A nanobody against a Deltaproteobacteria BAR domain-containing protein

The target was a BAR domain-containing protein from a Deltaproteobacteria bacterium, and the sequence used may represent just one of its domains.

Target sequence: MSERMKMLKEVAICADKFPKKTESLGGIATEAFGNKHKAQIKSLENIANTALKVSDVLDYIKRQTGKSEQDKRWKSKQLGERLLNEIREHLKKDRDTVCKRLNITAEENHLEVYLLLIREFVRQVVIHYEYEISKL

The site was mostly helical and rich in charged side chains. It took in one helical stretch from K20 to E31, another from E81 to E86, and E132 and K135 near the end of the chain. Loop residues, including Q70, D71, K77 and Q78, completed it.

The binder was a 119-residue nanobody. Its residues are numbered sequentially along the chain, as are the target's, and do not follow an antibody numbering scheme.

Starting binder: QVQLVESGGGLVQAGGSLRLSCAASGITDSINDMGWYRQAPGKERELVAGIFIVDDFGYYADSVKGRFTISRDNAKNTVYLQMNSLKPEDTAVYYCAAEDFPRSSLDYWGQGTQVTVSS

All structures and outcomes here were computed, and none was measured in an experiment. In each round a script made one or two replacements in the best design so far, the incumbent, and the variant was compared with it.

Round 1. With D55E+F57W, both in CDR2, the binder was predicted to bind the target far less tightly. Binder D55 had formed a salt bridge with target R82 while lying near the like-charged E86, and binder F57 had rested against target R82 and N85. The variant had no reliable modelled pose, so its contacts could not be read. Both replacements kept the chemical class but added size, which may have crowded this patch, although neither could be blamed individually. The starting design remained the incumbent.

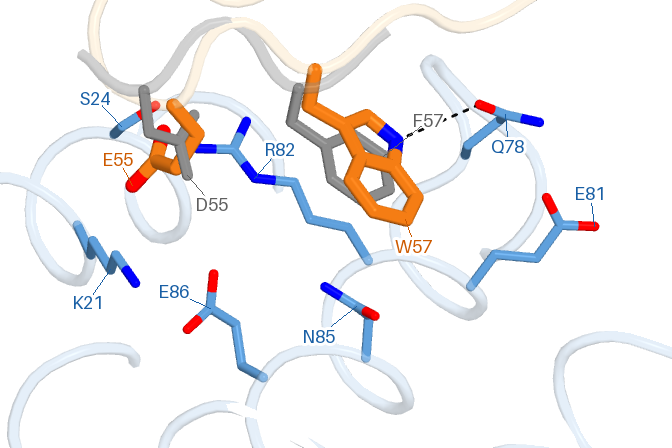
D55E+F57W near target R82, N85 and E86, with old side chains in gray, new ones in orange and target residues in blue. The close-ups each come from a single predicted structure, whose polar contacts are dashed; a bond that most other predictions lack is treated as absent in the text.

Round 2. The D33V+P102F form of the binder was expected to grip the target far less tightly. In CDR1, D33 had lain against target K77 and formed a salt bridge with it, while P102 in CDR3 had touched target E132. No trustworthy placement emerged for the variant. Valine cannot pair with a lysine's charge, and phenylalanine lacks proline's restraint on the backbone, so either change could have been responsible. Both were dropped.

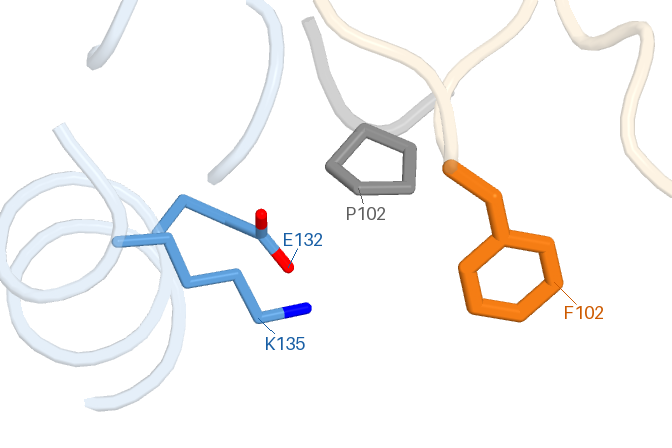
P102F beside target E132 and K135, with the variant overlaid on the earlier design's pose.

Round 3. The computed consequence of Y59L+F101M was greatly weakened binding. Y59 in CDR2 had leaned on target K77 and Q78, and F101 in CDR3 on target E23 and G27. The variant's position on the target was uncertain. Aromatic rings can lie flat along the carbon chains of lysine and glutamine, so losing Y59 was a plausible cost, but the pair did not separate the two effects. The incumbent stood.

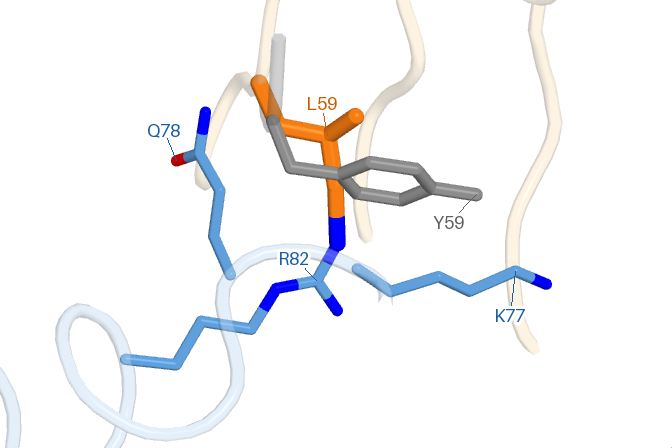
Y59L with target K77, Q78 and R82.

Round 4. According to the prediction, the F57G variant bound the target worse than the incumbent. Glycine removed the entire CDR2 side chain that had covered target R82 and N85, and the complex could not be modelled with confidence. Because this replacement came alone, it suggested that the ring provided useful contact, though glycine may also have loosened the loop. F57 was kept.

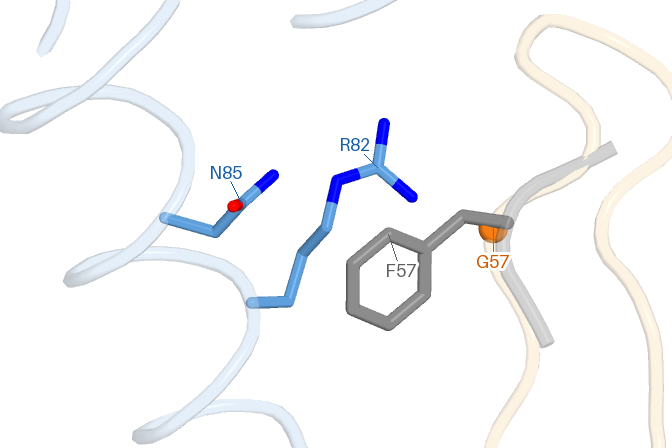
F57G next to target R82 and N85, superimposed on the earlier design's pose.

Round 5. With F52Q+D55E in CDR2, the binder appeared in the model to bind far less tightly. Binder F52 had sat against target I28 and K77, and D55 had paired with target R82. No dependable pose was obtained. Glutamine would be a poor partner for the hydrophobic I28. However, D55E had also been present in the large drop of round 1, so the longer acid was an equally reasonable suspect. Neither replacement was retained.

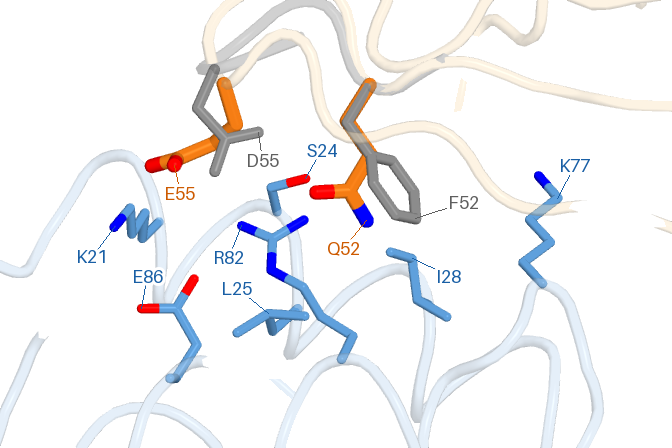
F52Q+D55E among target I28, K77, R82 and E86, shown on the earlier design's pose.

Round 6. The R103I form of the binder was predicted to grip the target more tightly. At this CDR3 position, arginine had rested on target T30 without forming a salt bridge to the nearby E31. Isoleucine lay against E31 instead, and binder P102 lost its contact with target E132. A compact hydrophobic side chain probably suited the helix surface better than a long, flexible one with an unpaired charge, since even glutamate offers carbon atoms to pack against. R103I was carried forward.

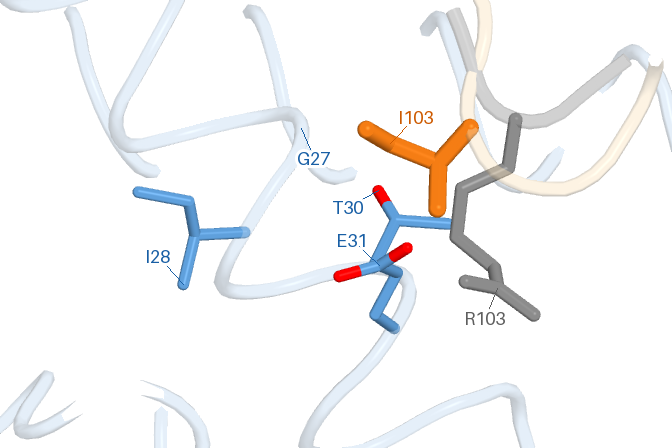
R103I alongside target G27, I28, T30 and E31.

Round 7. The modelled consequence of F101S was much weaker binding. In the incumbent, this CDR3 phenylalanine touched target E23, G27 and E132, whereas the serine variant could not be placed reliably. Target G27 has no side chain and leaves the helix surface exposed, and a small polar serine was probably unable to cover that area. The incumbent was unchanged.

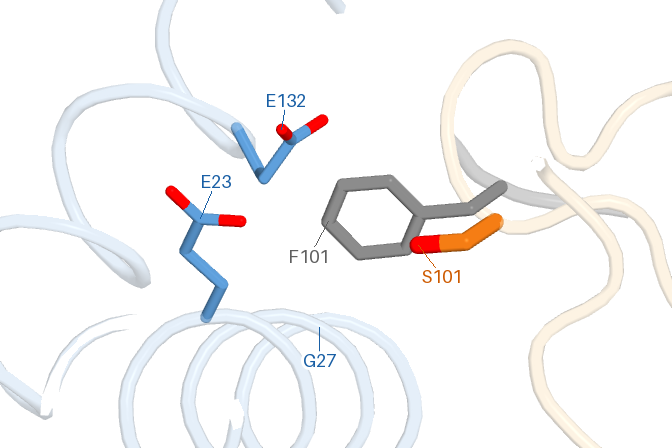
F101S near target E23, G27 and E132, with the variant laid over the earlier design's pose.

Round 8. According to the prediction, the E99T+F101L variant, altered twice in CDR3, bound better than the incumbent. Binder E99 had formed a salt bridge with target K77 but had also sat close to the negative E31. Threonine only grazed both. Leucine at 101 kept the contact with target E23 and gave up those with G27 and E132. Elsewhere, binder N32 gained a hydrogen bond to the backbone of target S24, and binder D33 came near the like-charged E31. Relief of repulsion at 99 and an easier fit at 101 were both possible explanations. The two replacements entered the incumbent together.

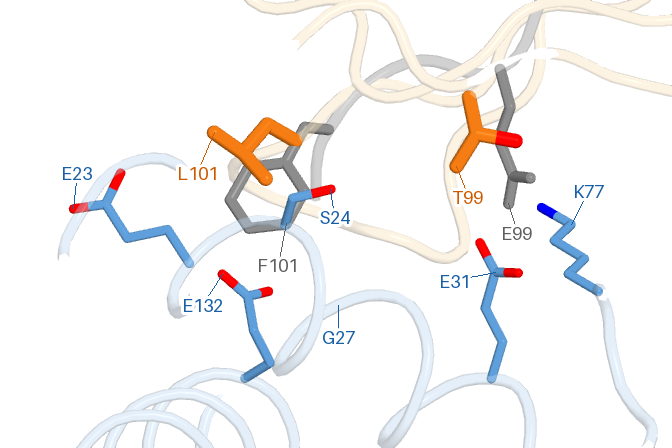
E99T+F101L with target E23, S24, G27, E31, K77 and E132.

Round 9. With L101F, the binder was expected to bind the target less tightly. This reversal kept T99 and so isolated position 101. Phenylalanine touched target E23, S24 and G27, where leucine had rested on E23 alone. However, binder N32 lost its hydrogen bond to the S24 backbone, and binder D33 was no longer near target E31. The ring may have shifted the neighbouring CDR1, at a cost greater than its extra contact was worth. Together with round 7, this pointed to a hydrophobic side chain of moderate size. L101 stayed.

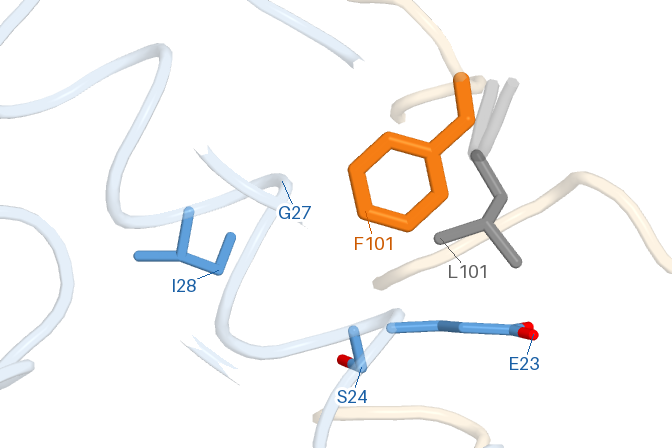
L101F facing target E23, S24, G27 and I28.

Round 10. The D100L+D107Q form of the binder gripped the target more tightly in the model. Neither CDR3 aspartate had been in consistent contact with the target. L100 was not either, and Q107 merely brushed target K77, so direct contacts did not explain the gain. Removing two negative charges might have eased the approach to target E23, E31 and E132, or changed the shape of the loop. Both replacements were adopted, with their separate contributions unknown.

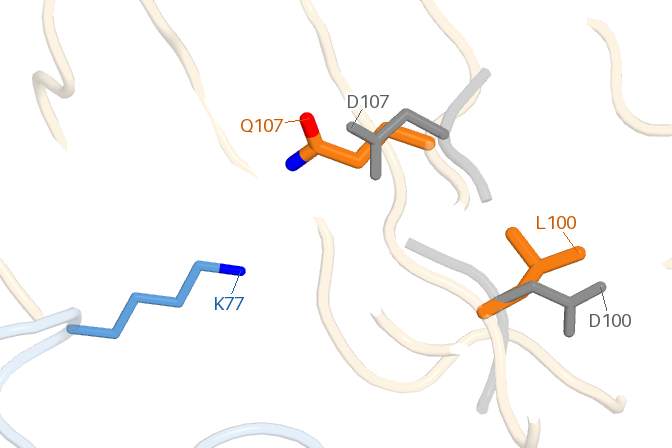
D100L+D107Q, drawn with target K77.

Round 11. The predicted consequence of L106G was strengthened binding. This CDR3 position made no lasting contact with the target as either leucine or glycine, so the contacts offered no explanation. Glycine allows backbone angles that other residues disfavor and may have let the loop settle more comfortably. G106 became part of the incumbent.

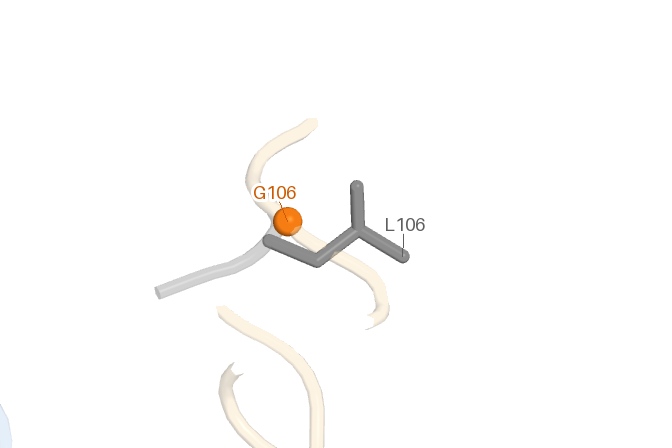
L106G, with no target residue near enough to be drawn.

Round 12. According to the prediction, the F57Q variant bound worse than the incumbent. Glutamine made only glancing contact with target R82 and N85, where phenylalanine had sat snugly. Binder V54 gained target K21 but lost S24, binder F52 came away from target K77, and binder N32 lost its hydrogen bond to the S24 backbone. As in round 4, removing the ring was costly, which suggested that its flat face both covered R82 and helped to seat CDR2. F57 was retained.

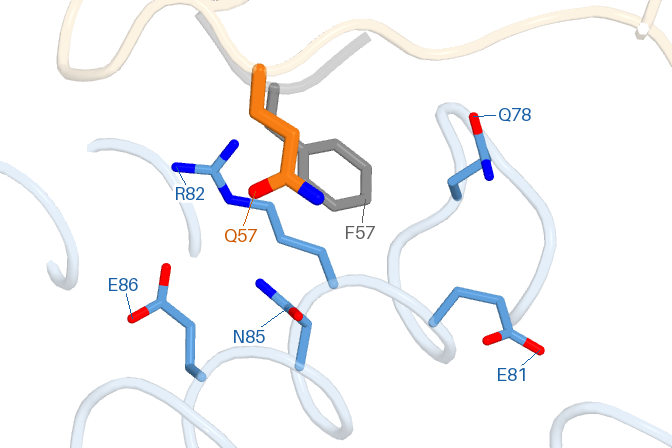
F57Q among target Q78, E81, R82, N85 and E86.

Round 13. With L101F+I103P in CDR3, the binder was computed to bind less tightly. By this stage L101 only skimmed target E23, S24, G27 and E132, and phenylalanine made firmer contact with E23. Binder I103 had covered target G27, T30 and E31 and formed a hydrogen bond to E132 through its own backbone. Proline, which has no backbone NH to donate, touched G27, T30 and E132 but lacked that bond. Binder N32 again lost its bond to the target S24 backbone, and binder V54 left S24. Since L101F alone had been unfavorable in round 9, proline's share of the loss was unclear. The pair was discarded.

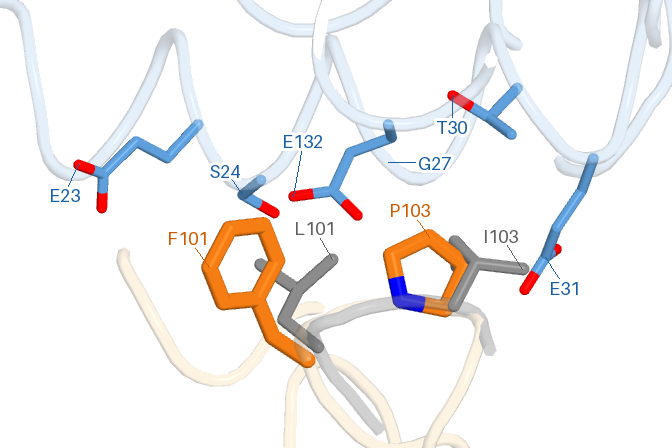
L101F+I103P with target E23, S24, G27, T30, E31 and E132.

Round 14. The F57Y+I103L form of the binder was predicted to grip the target about as tightly. In CDR2, tyrosine rested on target R82 and N85 as phenylalanine had. In CDR3, leucine reproduced isoleucine's contacts with target G27, T30 and E31, along with the backbone hydrogen bond to E132. A hydrogen bond that binder T99 made to target K77 in the incumbent disappeared without an evident net cost. Preserving size and character at both positions apparently sufficed, but with no gain the incumbent was kept.

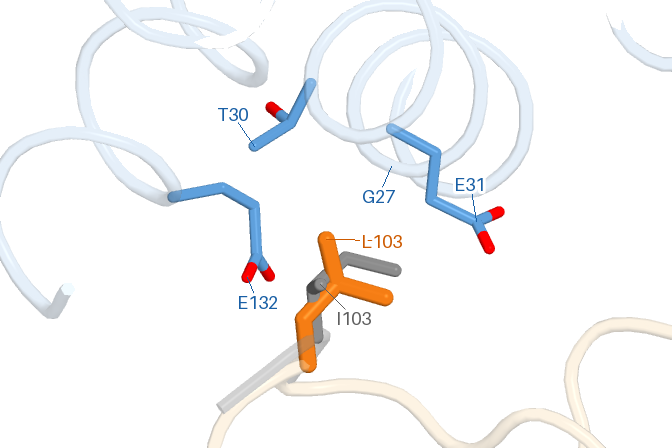
I103L beside target G27, T30, E31 and E132.

Round 15. The expected consequence of F52W+D55M in CDR2 was weakened binding. Tryptophan kept phenylalanine's contacts with target I28 and K77, added L25, L79 and R82, and formed a hydrogen bond to the K77 backbone. Methionine touched target K21, L25 and R82. It removed the like-charge encounter with E86, but also the salt bridge to R82. Binder D62 lost contact with target Q70, and binder T99 lost its hydrogen bond to K77. The broader packing may not have repaid the lost salt bridge, or the larger ring may have displaced the binder. Neither replacement was taken up.

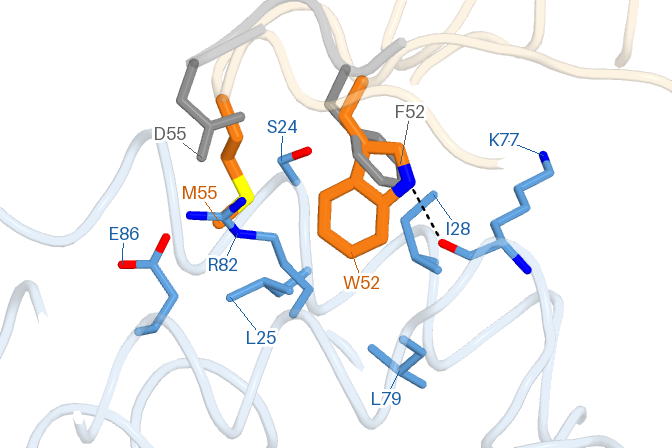
F52W+D55M amid target L25, I28, K77, L79, R82 and E86.

The best design overall was the incumbent from round 11, carrying E99T+D100L+F101L+R103I+L106G+D107Q, all in CDR3. It was predicted to bind far better than the starting design, and its modelled interface was a confident one.

Final binder: QVQLVESGGGLVQAGGSLRLSCAASGITDSINDMGWYRQAPGKERELVAGIFIVDDFGYYADSVKGRFTISRDNAKNTVYLQMNSLKPEDTAVYYCAATLLPISSGQYWGQGTQVTVSS

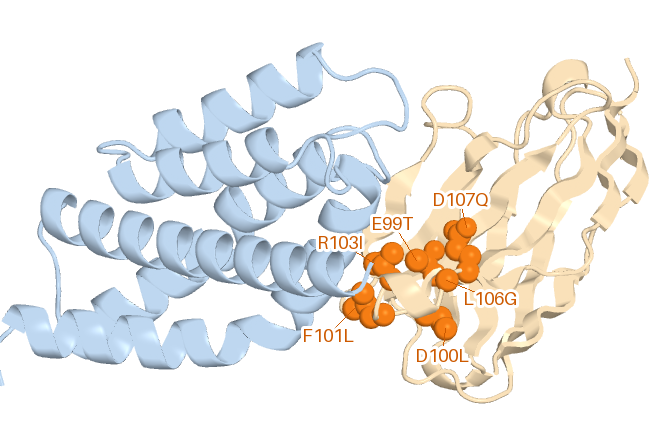
The whole final complex, with the target in pale blue, the binder in pale orange and the side chains that differ from the start as orange spheres.

The predictions favored a binder that kept its aromatic CDR2 face. Position 57 needed a ring against target R82 and N85, with phenylalanine preferred to glycine or glutamine and tyrosine apparently tolerated. Binder F52 covered target I28 and K77, and Y59 covered K77 and Q78. Binder D33 and D55 supplied salt bridges to target K77 and R82. These four were changed only in pairs, so the case for keeping each was less direct. Binder N32 hydrogen-bonded to target S24, and the framework contributed L47, Y60 and D62 against target D71, Q78 and Q70, respectively.

In CDR3, the predictions favored less charge and medium-sized aliphatic side chains: leucine at 101 near target E23, and isoleucine or probably leucine at 103 over G27, T30 and E31, with its backbone free to bond to E132. Neutral residues at 99, 100 and 107 came with gains, though only in combinations, and glycine at 106 helped without touching the target. The choices to avoid were serine or phenylalanine at 101, arginine at 103, loss of the ring at 57 and, more tentatively, replacing D55 or enlarging the CDR2 rings to tryptophan. More contact alone did not ensure tighter predicted binding.